# Side-chain swaps in a nanobody against an Undibacterium protein

The target is an effector binding domain-containing protein from Undibacterium, possibly a single domain of it.

Target sequence: MKQQQIAGFYVSGPCVRTTNAAETGPNGRIPGLWGSFFASQPDLSQSMYGVYSHYASDLHGEFNVTAGVKADIDTTPGVHIQSGSYLAFPAQGTMPDAIIQTWQTIWEHFAQQHDYERAYGTDFEEYLGPESGIIYIGIKPRSV

Starting nanobody binder, numbered sequentially along the chain: EVQLVESGGGLVQAGGSLRLSCVASGITFRSGLQAWYRQPPGNERDWVATIWGGGIFYADSVKGRFTVSRDNAKNTLYLQMNSLEPEDTATYYCWDYDHKIWGQGTLVTVSS

In silico complex, binder last:
Amino acid sequence: MKQQQIAGFYVSGPCVRTTNAAETGPNGRIPGLWGSFFASQPDLSQSMYGVYSHYASDLHGEFNVTAGVKADIDTTPGVHIQSGSYLAFPAQGTMPDAIIQTWQTIWEHFAQQHDYERAYGTDFEEYLGPESGIIYIGIKPRSV
Amino acid sequence: EVQLVESGGGLVQAGGSLRLSCVASGITFRSGLQAWYRQPPGNERDWVATIWGGGIFYADSVKGRFTVSRDNAKNTLYLQMNSLEPEDTATYYCWDYDHKIWGQGTLVTVSS
């Protein structure tokens, strides 16, 4: 993984609100979200993004998920990816397993103590190729 | 050179079935994102279905009637179309997201 600064940008696409616990069960909302995204006939000459935002608390609470493409302006439905510091975690291999495994790595990483912690602003997945993506996790300096 | 070639189109009566194929060369479909689109005569191209890894997504207008599958050994994407209606008349296109390429299309005509 690699730390980098991200200038904020807009992602346009449908959104659902869910929890990590709900998504491990049979009634998860994220698969239907991606169906809604494809049905909207987005410009797929661009990268696809999965954006996690509006966290009620932490990884245990509710959050929004937006499936979309980069946009030049704020749109509805859509989300703004916050400017700031991020850790980039490469996801390599067969999808969706590679993304799922990378999230597990992320959770294990942040279960250890570091000089930084998750910001819980925006986190996002960027899909780059058939077996290639990156998960970006927003960070901030650790509170004492 | 990357190419996608659709086949299996033709004339069929309403209620009938067709199976379309899309054969790739120069790339491997394996775990990528591929889709079927269709363009009715005189209209814009519409999304039909997407296969992405293990997930398959369908437009509401074709759910329950159309089935997408992928044979990685043959590097071929399929569209099984059942209970065809005249509104399904279109040129059907295969699309690969990762290389941003389209096939040349195969014409399906559903007569009433």
């Amino acid at each position: 993984m690699k730390q980098q600064q991200i200038a904020g940008f807009y992602v346009s696409g449908p959104c659902v609100r869910t929890t990590n616990a709900a998504e491990t069960g049979p009634n998860g909302r994220i698969p239907g979200l991606w169906g809604s995204f494809f049905a909207s006939q987005p410009d797929l000459s661009q990268s696809m993004y999965g954006v996690y935002s509006h966290y009620a608390s932490d990884l245990h609470g509710e959050f929004n998920v937006t499936a979309g493409v980069k946009a030049d302006i704020d749109t509805t439905p859509g989300v703004h990816i916050q400017s700031g510091s991020y850790l980039a975690f490469p996801a390599q291999g067969t999808m969706p397993d590679a993304i799922i495994q990378t999230w597990q790595t992320i959770w294990e990483h942040f279960a250890q103590q570091h000089d930084y912690e998750r910001a819980y602003g925006t986190d996002f997945e960027e899909y780059l190729g058939p077996e290639s993506g990156i998960i970006y996790i927003g960070i901030k300096p650790r509170s004492v | 050179e990357v190419q996608l070639v659709e086949s299996g189109g033709g004339l069929v009566q309403a209620g009938g079935s067709l199976r379309l194929s899309c054969v790739a060369s120069g790339i491997t479909f394996r775990s990528g994102l591929q889709a079927w689109y269709r363009q009715p005569p005189g209209n814009e191209r519409d999304w039909v279905a997407t296969i992405w890894g293990g997930g398959i997504f369908y437009a509401d207008s074709v759910k329950g009637r159309f089935t997408v599958s992928r044979d990685n050994a043959k590097n071929t994407l399929y569209l099984q179309m059942n209970s065809l209606e005249p509104e399904d008349t279109a040129t059907y296109y295969c699309w690969d997201y990762d290389h941003k390429i389209w096939g040349q299309g195969t014409l399906v005509t559903v007569s009433s």

All structures and binding effects here are predicted by computation rather than measured in a laboratory.

## 1. Y97L

What happens when the binder's CDR3 loop takes the swap Y97L?

Result: Predicted affinity falls far below that of the starting design. Y97 lies against target L44 and M48 and hydrogen-bonds to the backbone of Q46 and M48. The leucine candidate cannot be placed reliably, perhaps because its side chain offers that backbone no polar partner.

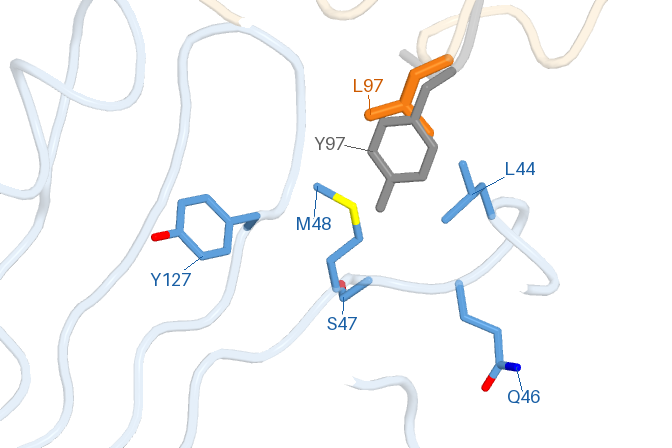
Y97L near target L44, Q46 and M48, with the old side chain gray, the new one orange and target residues blue. The close-ups each come from a single predicted structure, whose polar contacts are dashed; the description keeps to bonds found in a majority of the models.

## 2. S31N, T50Y, F57Y

How does S31N in CDR1 fare with T50Y and F57Y in CDR2?

Result: The candidate comes out behind in the prediction. N31 keeps serine's contacts with target T94 and E131. Y50 reaches beyond target F38 to W34, G35 and the P31 backbone, while Y57 retains only P31, and binder W47 loses target F38 and Q41. Y50 may be displacing its neighbors, though no swap is isolated here.

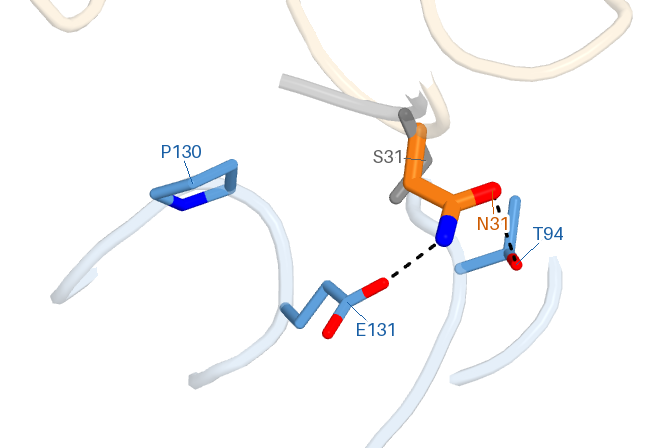
S31N beside target T94, P130 and E131.

## 3. W52F, G54S

What do W52F and G54S do in CDR2?

Result: The pair is predicted to be strongly deleterious, and no dependable pose emerges. Binder W52 spans target W34, F38, M48 and Y127, while G54 grazes target M95 and P96. Phenylalanine may be too small for that hydrophobic patch, but either swap could be responsible.

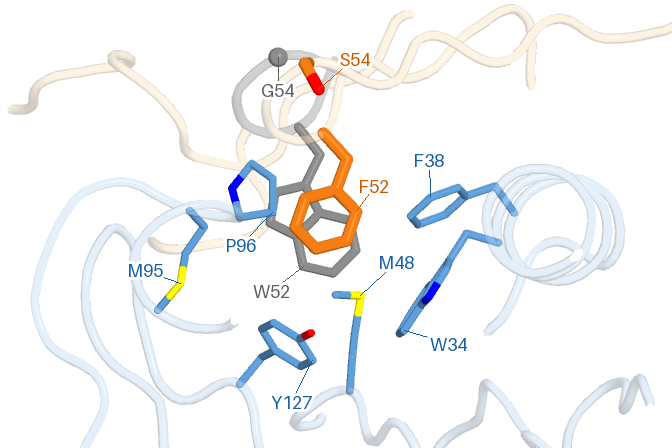
W52F and G54S among target W34, F38, M48, M95 and Y127.

## 4. W52F, G53S, G54S

What if G53S accompanies W52F and G54S?

Result: Computed binding goes down sharply from the running best, still the starting design. Binder G53 originally just brushes target M95. The candidate's placement is uncertain, and the extra serine brings no evident rescue.

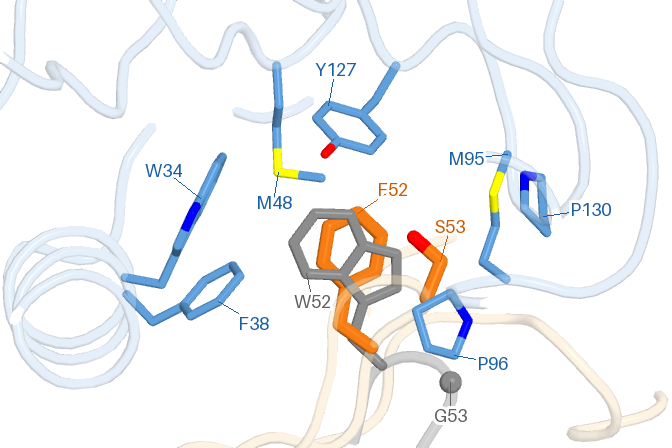
W52F and G53S with target W34, F38, M48, M95 and Y127.

## 5. T50W

How does CDR2 respond to T50W?

Result: Predicted affinity is far lower. The small binder T50 rests on F38 in a target helix, and the tryptophan candidate has no convincing bound arrangement. There is probably too little room for its rings.

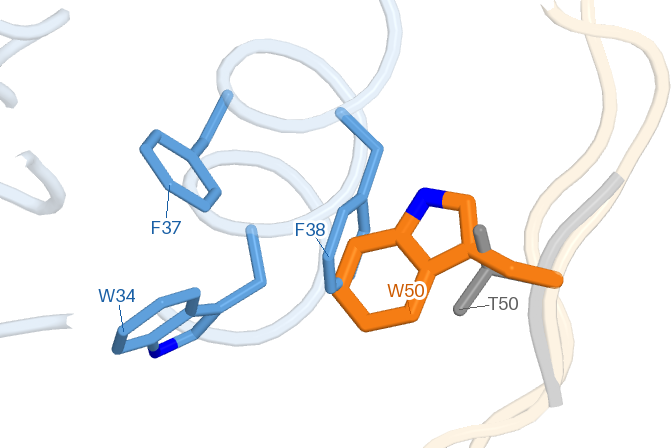
T50W laid onto the earlier design's pose, near target W34, F37 and F38.

## 6. F57T, W95Y, K100L

What comes of F57T in CDR2 with W95Y and K100L in CDR3?

Result: The candidate comes out far behind in the prediction. Binder F57 covers target P31, W34, G35 and F38, while binder W95 and K100 meet target L44. Disturbing both regions may be too much, but without a trustworthy pose the cause is unresolved.

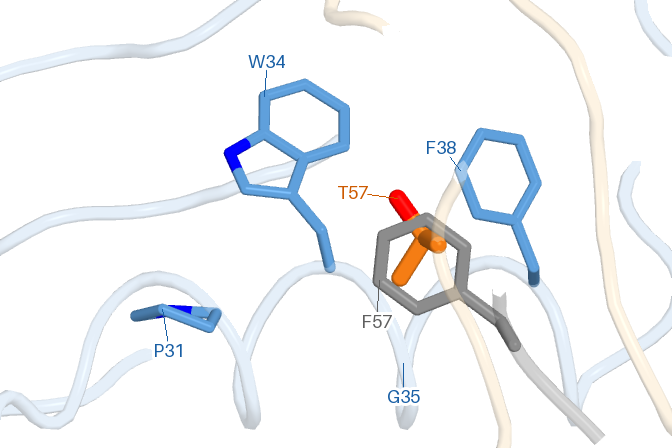
F57T facing target P31, W34, G35 and F38.

## 7. S31N

What does the CDR1 swap S31N do alone?

Result: Predicted affinity rises, and this candidate becomes the running best. Like serine, asparagine hydrogen-bonds to target E131, but it now leans on E131 instead of T94. The longer amide plausibly fits these polar loop residues better.

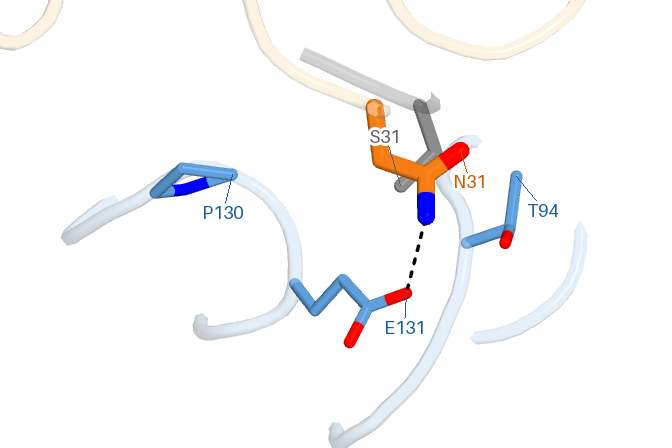
S31N next to target T94, P130 and E131.

## 8. F57Q, Y97D, D98G

With N31 carried forward, how do F57Q in CDR2 and Y97D and D98G in CDR3 fare?

Result: They are predicted to be highly deleterious. Q57 still meets target W34, G35 and F38, but G98 gives up target P130. D97 touches only target L44, losing tyrosine's backbone hydrogen bonds. Aspartate is short and cannot donate to carbonyl oxygens, which may explain part of the loss.

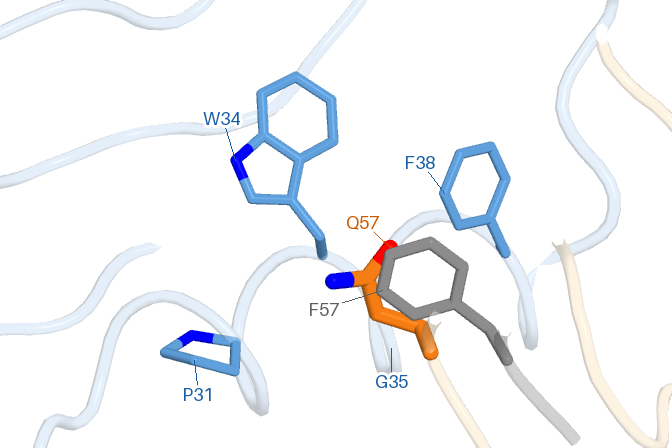
F57Q alongside target P31, W34, G35 and F38.

## 9. K100T

What is the effect of K100T in CDR3?

Result: Computed binding goes down. In the running best, K100 lies along target L44 and S45 and hydrogen-bonds to the L44 backbone. Threonine merely skims S45, and binder W47 loses target Q41. Reaching this target loop seems to take a longer side chain.

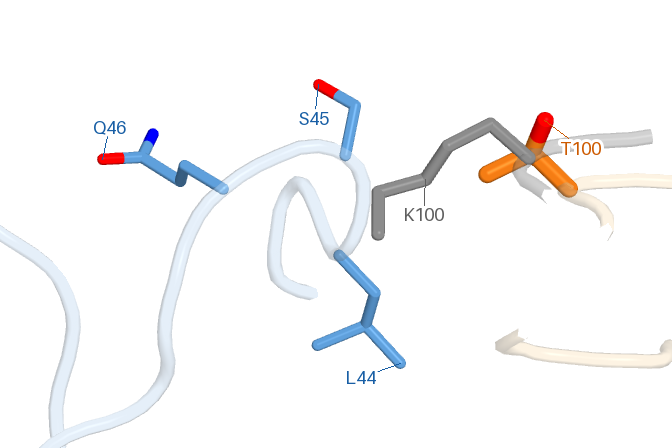
K100T by target L44, S45 and Q46.

## 10. T50Y

How does the CDR2 swap T50Y behave by itself?

Result: Predicted affinity falls steeply. Where threonine touches only target F38, tyrosine adds W34, G35 and a hydrogen bond to the P31 backbone. However, the binder shifts, separating its N31 from target E131 and its L33 from target M48. As with tryptophan, bulk here appears to disrupt the overall fit, outweighing local gains.

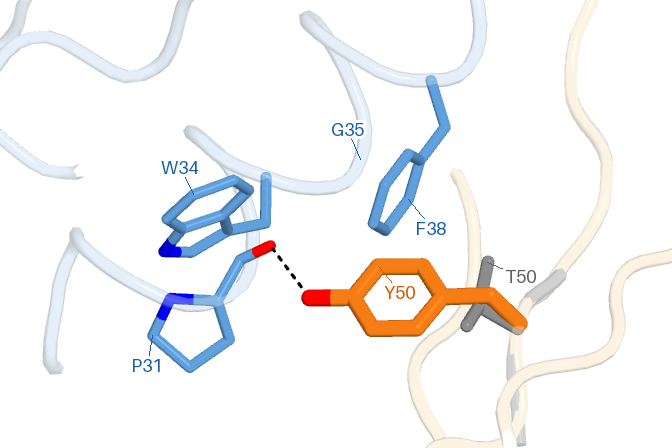
T50Y near target P31, W34, G35 and F38, with the old binder laid onto the new pose.

## 11. W52E

What follows from W52E in CDR2?

Result: The swap is predicted to be severely deleterious, leaving no reliable pose. Binder W52 presents a broad ring system to target W34, F38, M48 and Y127. Glutamate probably sacrifices that packing and brings a charge into nonpolar surroundings.

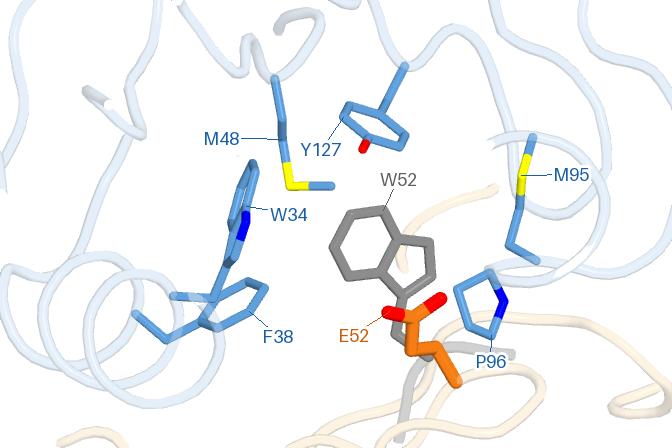
W52E amid target W34, F38, M48 and Y127.

## 12. Y97K, D98E

What happens with the neighboring CDR3 swaps Y97K and D98E?

Result: Predicted affinity is much higher, and both swaps enter the running best. K97 keeps tyrosine's packing against target L44 and M48, and hydrogen-bonds to the backbone of L44 and Q46 rather than Q46 and M48. E98, like aspartate, rests on target P130. Lysine's flexible stem and charged tip may suit the backbone carbonyls, although the swaps are not separated here.

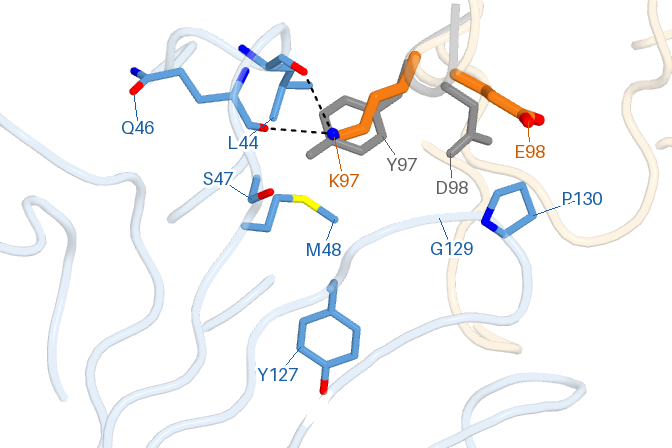
Y97K and D98E with target L44, Q46, M48 and P130.

## 13. L33Y, F57V

How do L33Y in CDR1 and F57V in CDR2 affect this running best?

Result: Computed binding goes down markedly, and the new contacts are uncertain. Binder L33 bridges target F38 and M48, while F57 covers target W34, G35 and F38. Tyrosine might crowd the first site, or valine might underfill the second.

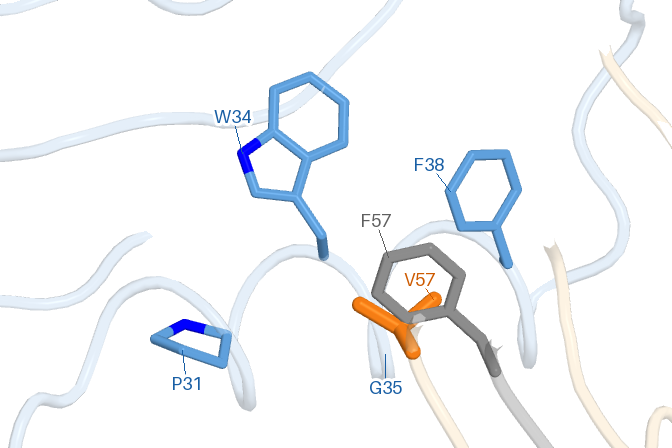
F57V opposite target P31, W34, G35 and F38.

## 14. L33I

What about L33I alone in CDR1?

Result: The candidate comes out far behind in the prediction. Leucine fits against target F38 and M48, whereas isoleucine yields no credible pose. The two are equal in size and both hydrophobic, so the position of the branch likely matters.

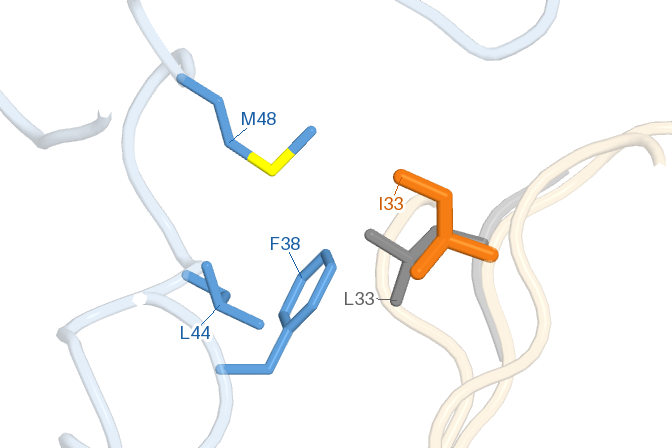
L33I near target F38, L44 and M48.

## 15. N31S, L33I

What if L33I is paired with the reversal N31S?

Result: Predicted affinity is much lower. S31 keeps asparagine's contacts with target E131, but I33 loses target F38 while retaining M48. This supports a need for leucine's shape, though giving up asparagine may also contribute.

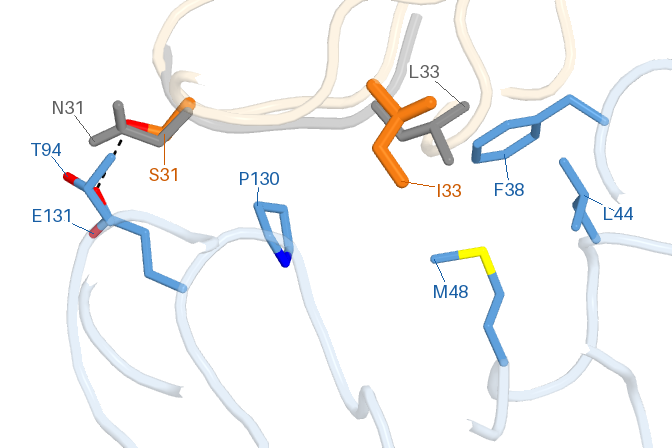
N31S and L33I with target F38, M48, T94 and E131.

## 16. G53L, F57V

How does CDR2 take G53L and F57V together?

Result: The pair is predicted to be strongly deleterious. L53 turns glycine's faint touch on target M95 into packing against M95 and Y127. Meanwhile V57 loses target W34, and binder K97 loses its hydrogen bond to target Q46. These losses may outweigh the gain, but neither swap can be singled out.

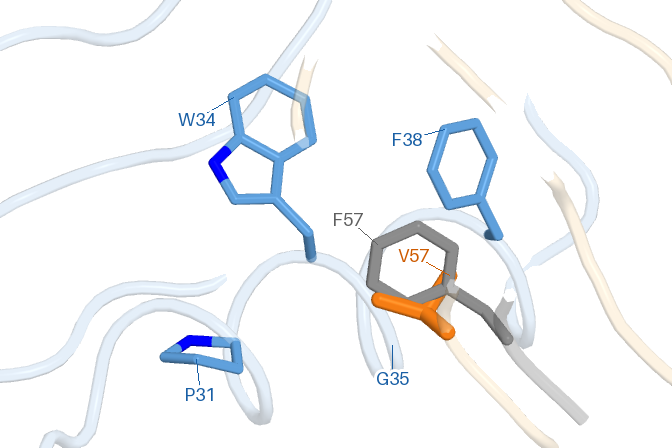
F57V beside target P31, W34, G35 and F38.

## 17. F57Y, E98D

What do F57Y in CDR2 and the reversal E98D in CDR3 do?

Result: The pair is predicted to be about neutral and is not kept. Y57 covers target W34, G35 and F38 as phenylalanine does, and D98 still meets target P130. Unless their effects cancel, both swaps are tolerated, suggesting that lysine drives the gain in candidate 12.

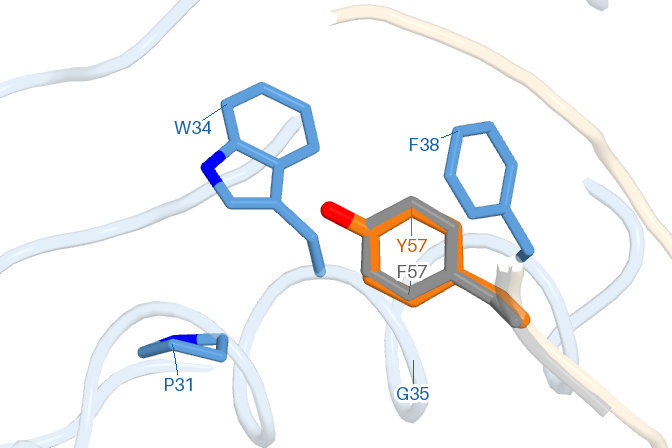
F57Y against target P31, W34, G35 and F38.

## 18. G54T, G55A, F57Y

How do the CDR2 swaps G54T, G55A and F57Y fare?

Result: Computed binding goes up, and all three join the running best. Where glycine only grazes the target, T54 hydrogen-bonds to the target's M95 backbone through both its own backbone and its hydroxyl. A55 gains a light touch on target M95 and P96, and Y57 preserves the helix contacts. Elsewhere, binder N31 bonds to target T94 and framework R45 to target Q41, while K97 loses its packing on target L44. Replacing flexible glycines may steady the loop, but no single swap can be credited.

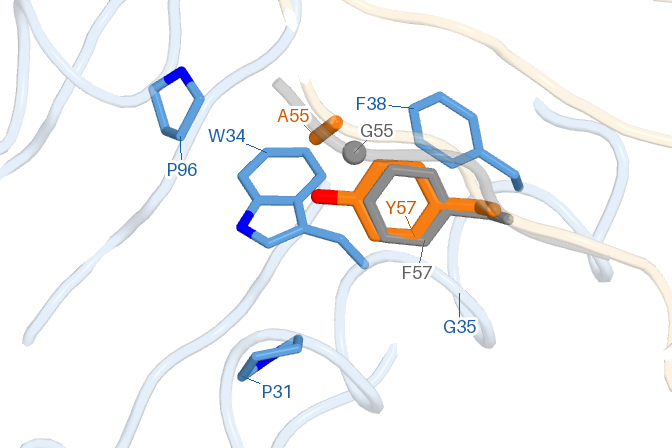
F57Y and G55A near target W34, G35, F38 and P96.

## What this target wants from a binder

The best design overall is candidate 18, which carries S31N, G54T, G55A, F57Y, Y97K and D98E. Its interface is modelled with confidence, and its predicted affinity is far higher than the starting design's.

Final sequence: EVQLVESGGGLVQAGGSLRLSCVASGITFRNGLQAWYRQPPGNERDWVATIWGTAIYYADSVKGRFTVSRDNAKNTLYLQMNSLEPEDTATYYCWDKEHKIWGQGTLVTVSS

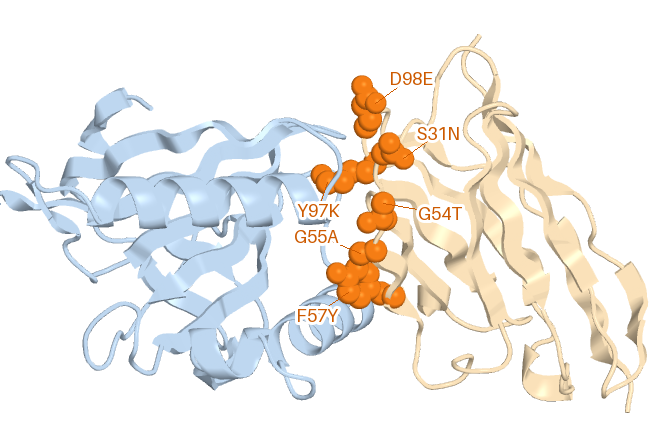
The whole final complex, with the target pale blue, the binder pale orange and side chains that differ from the start as orange spheres.

The predictions favor a closely fitted, largely hydrophobic center around target W34, F38 and M48. The binder supplies it with tryptophan at 52, leucine at 33, a small threonine at 50 and phenylalanine or tyrosine at 57, supported by framework W47.

Around that center, they favor polar binder side chains with suitable reach: asparagine at 31 for target T94 and E131, a long hydrogen-bond donor such as lysine at 97 for the backbone of target L44 and Q46, and lysine at 100 beside target S45. Binder T54 and A55, tested only together and with Y57, appear to suit the target around M95. Either acidic residue seems acceptable at binder position 98.

The predictions disfavor large rings at binder position 50, glutamate at 52, isoleucine at 33, leucine at 97 and threonine at 100. Phenylalanine at 52 and nonaromatic residues at 57 also fare poorly, though they are tested only in combinations. Added contacts appear to help only when the central fit survives.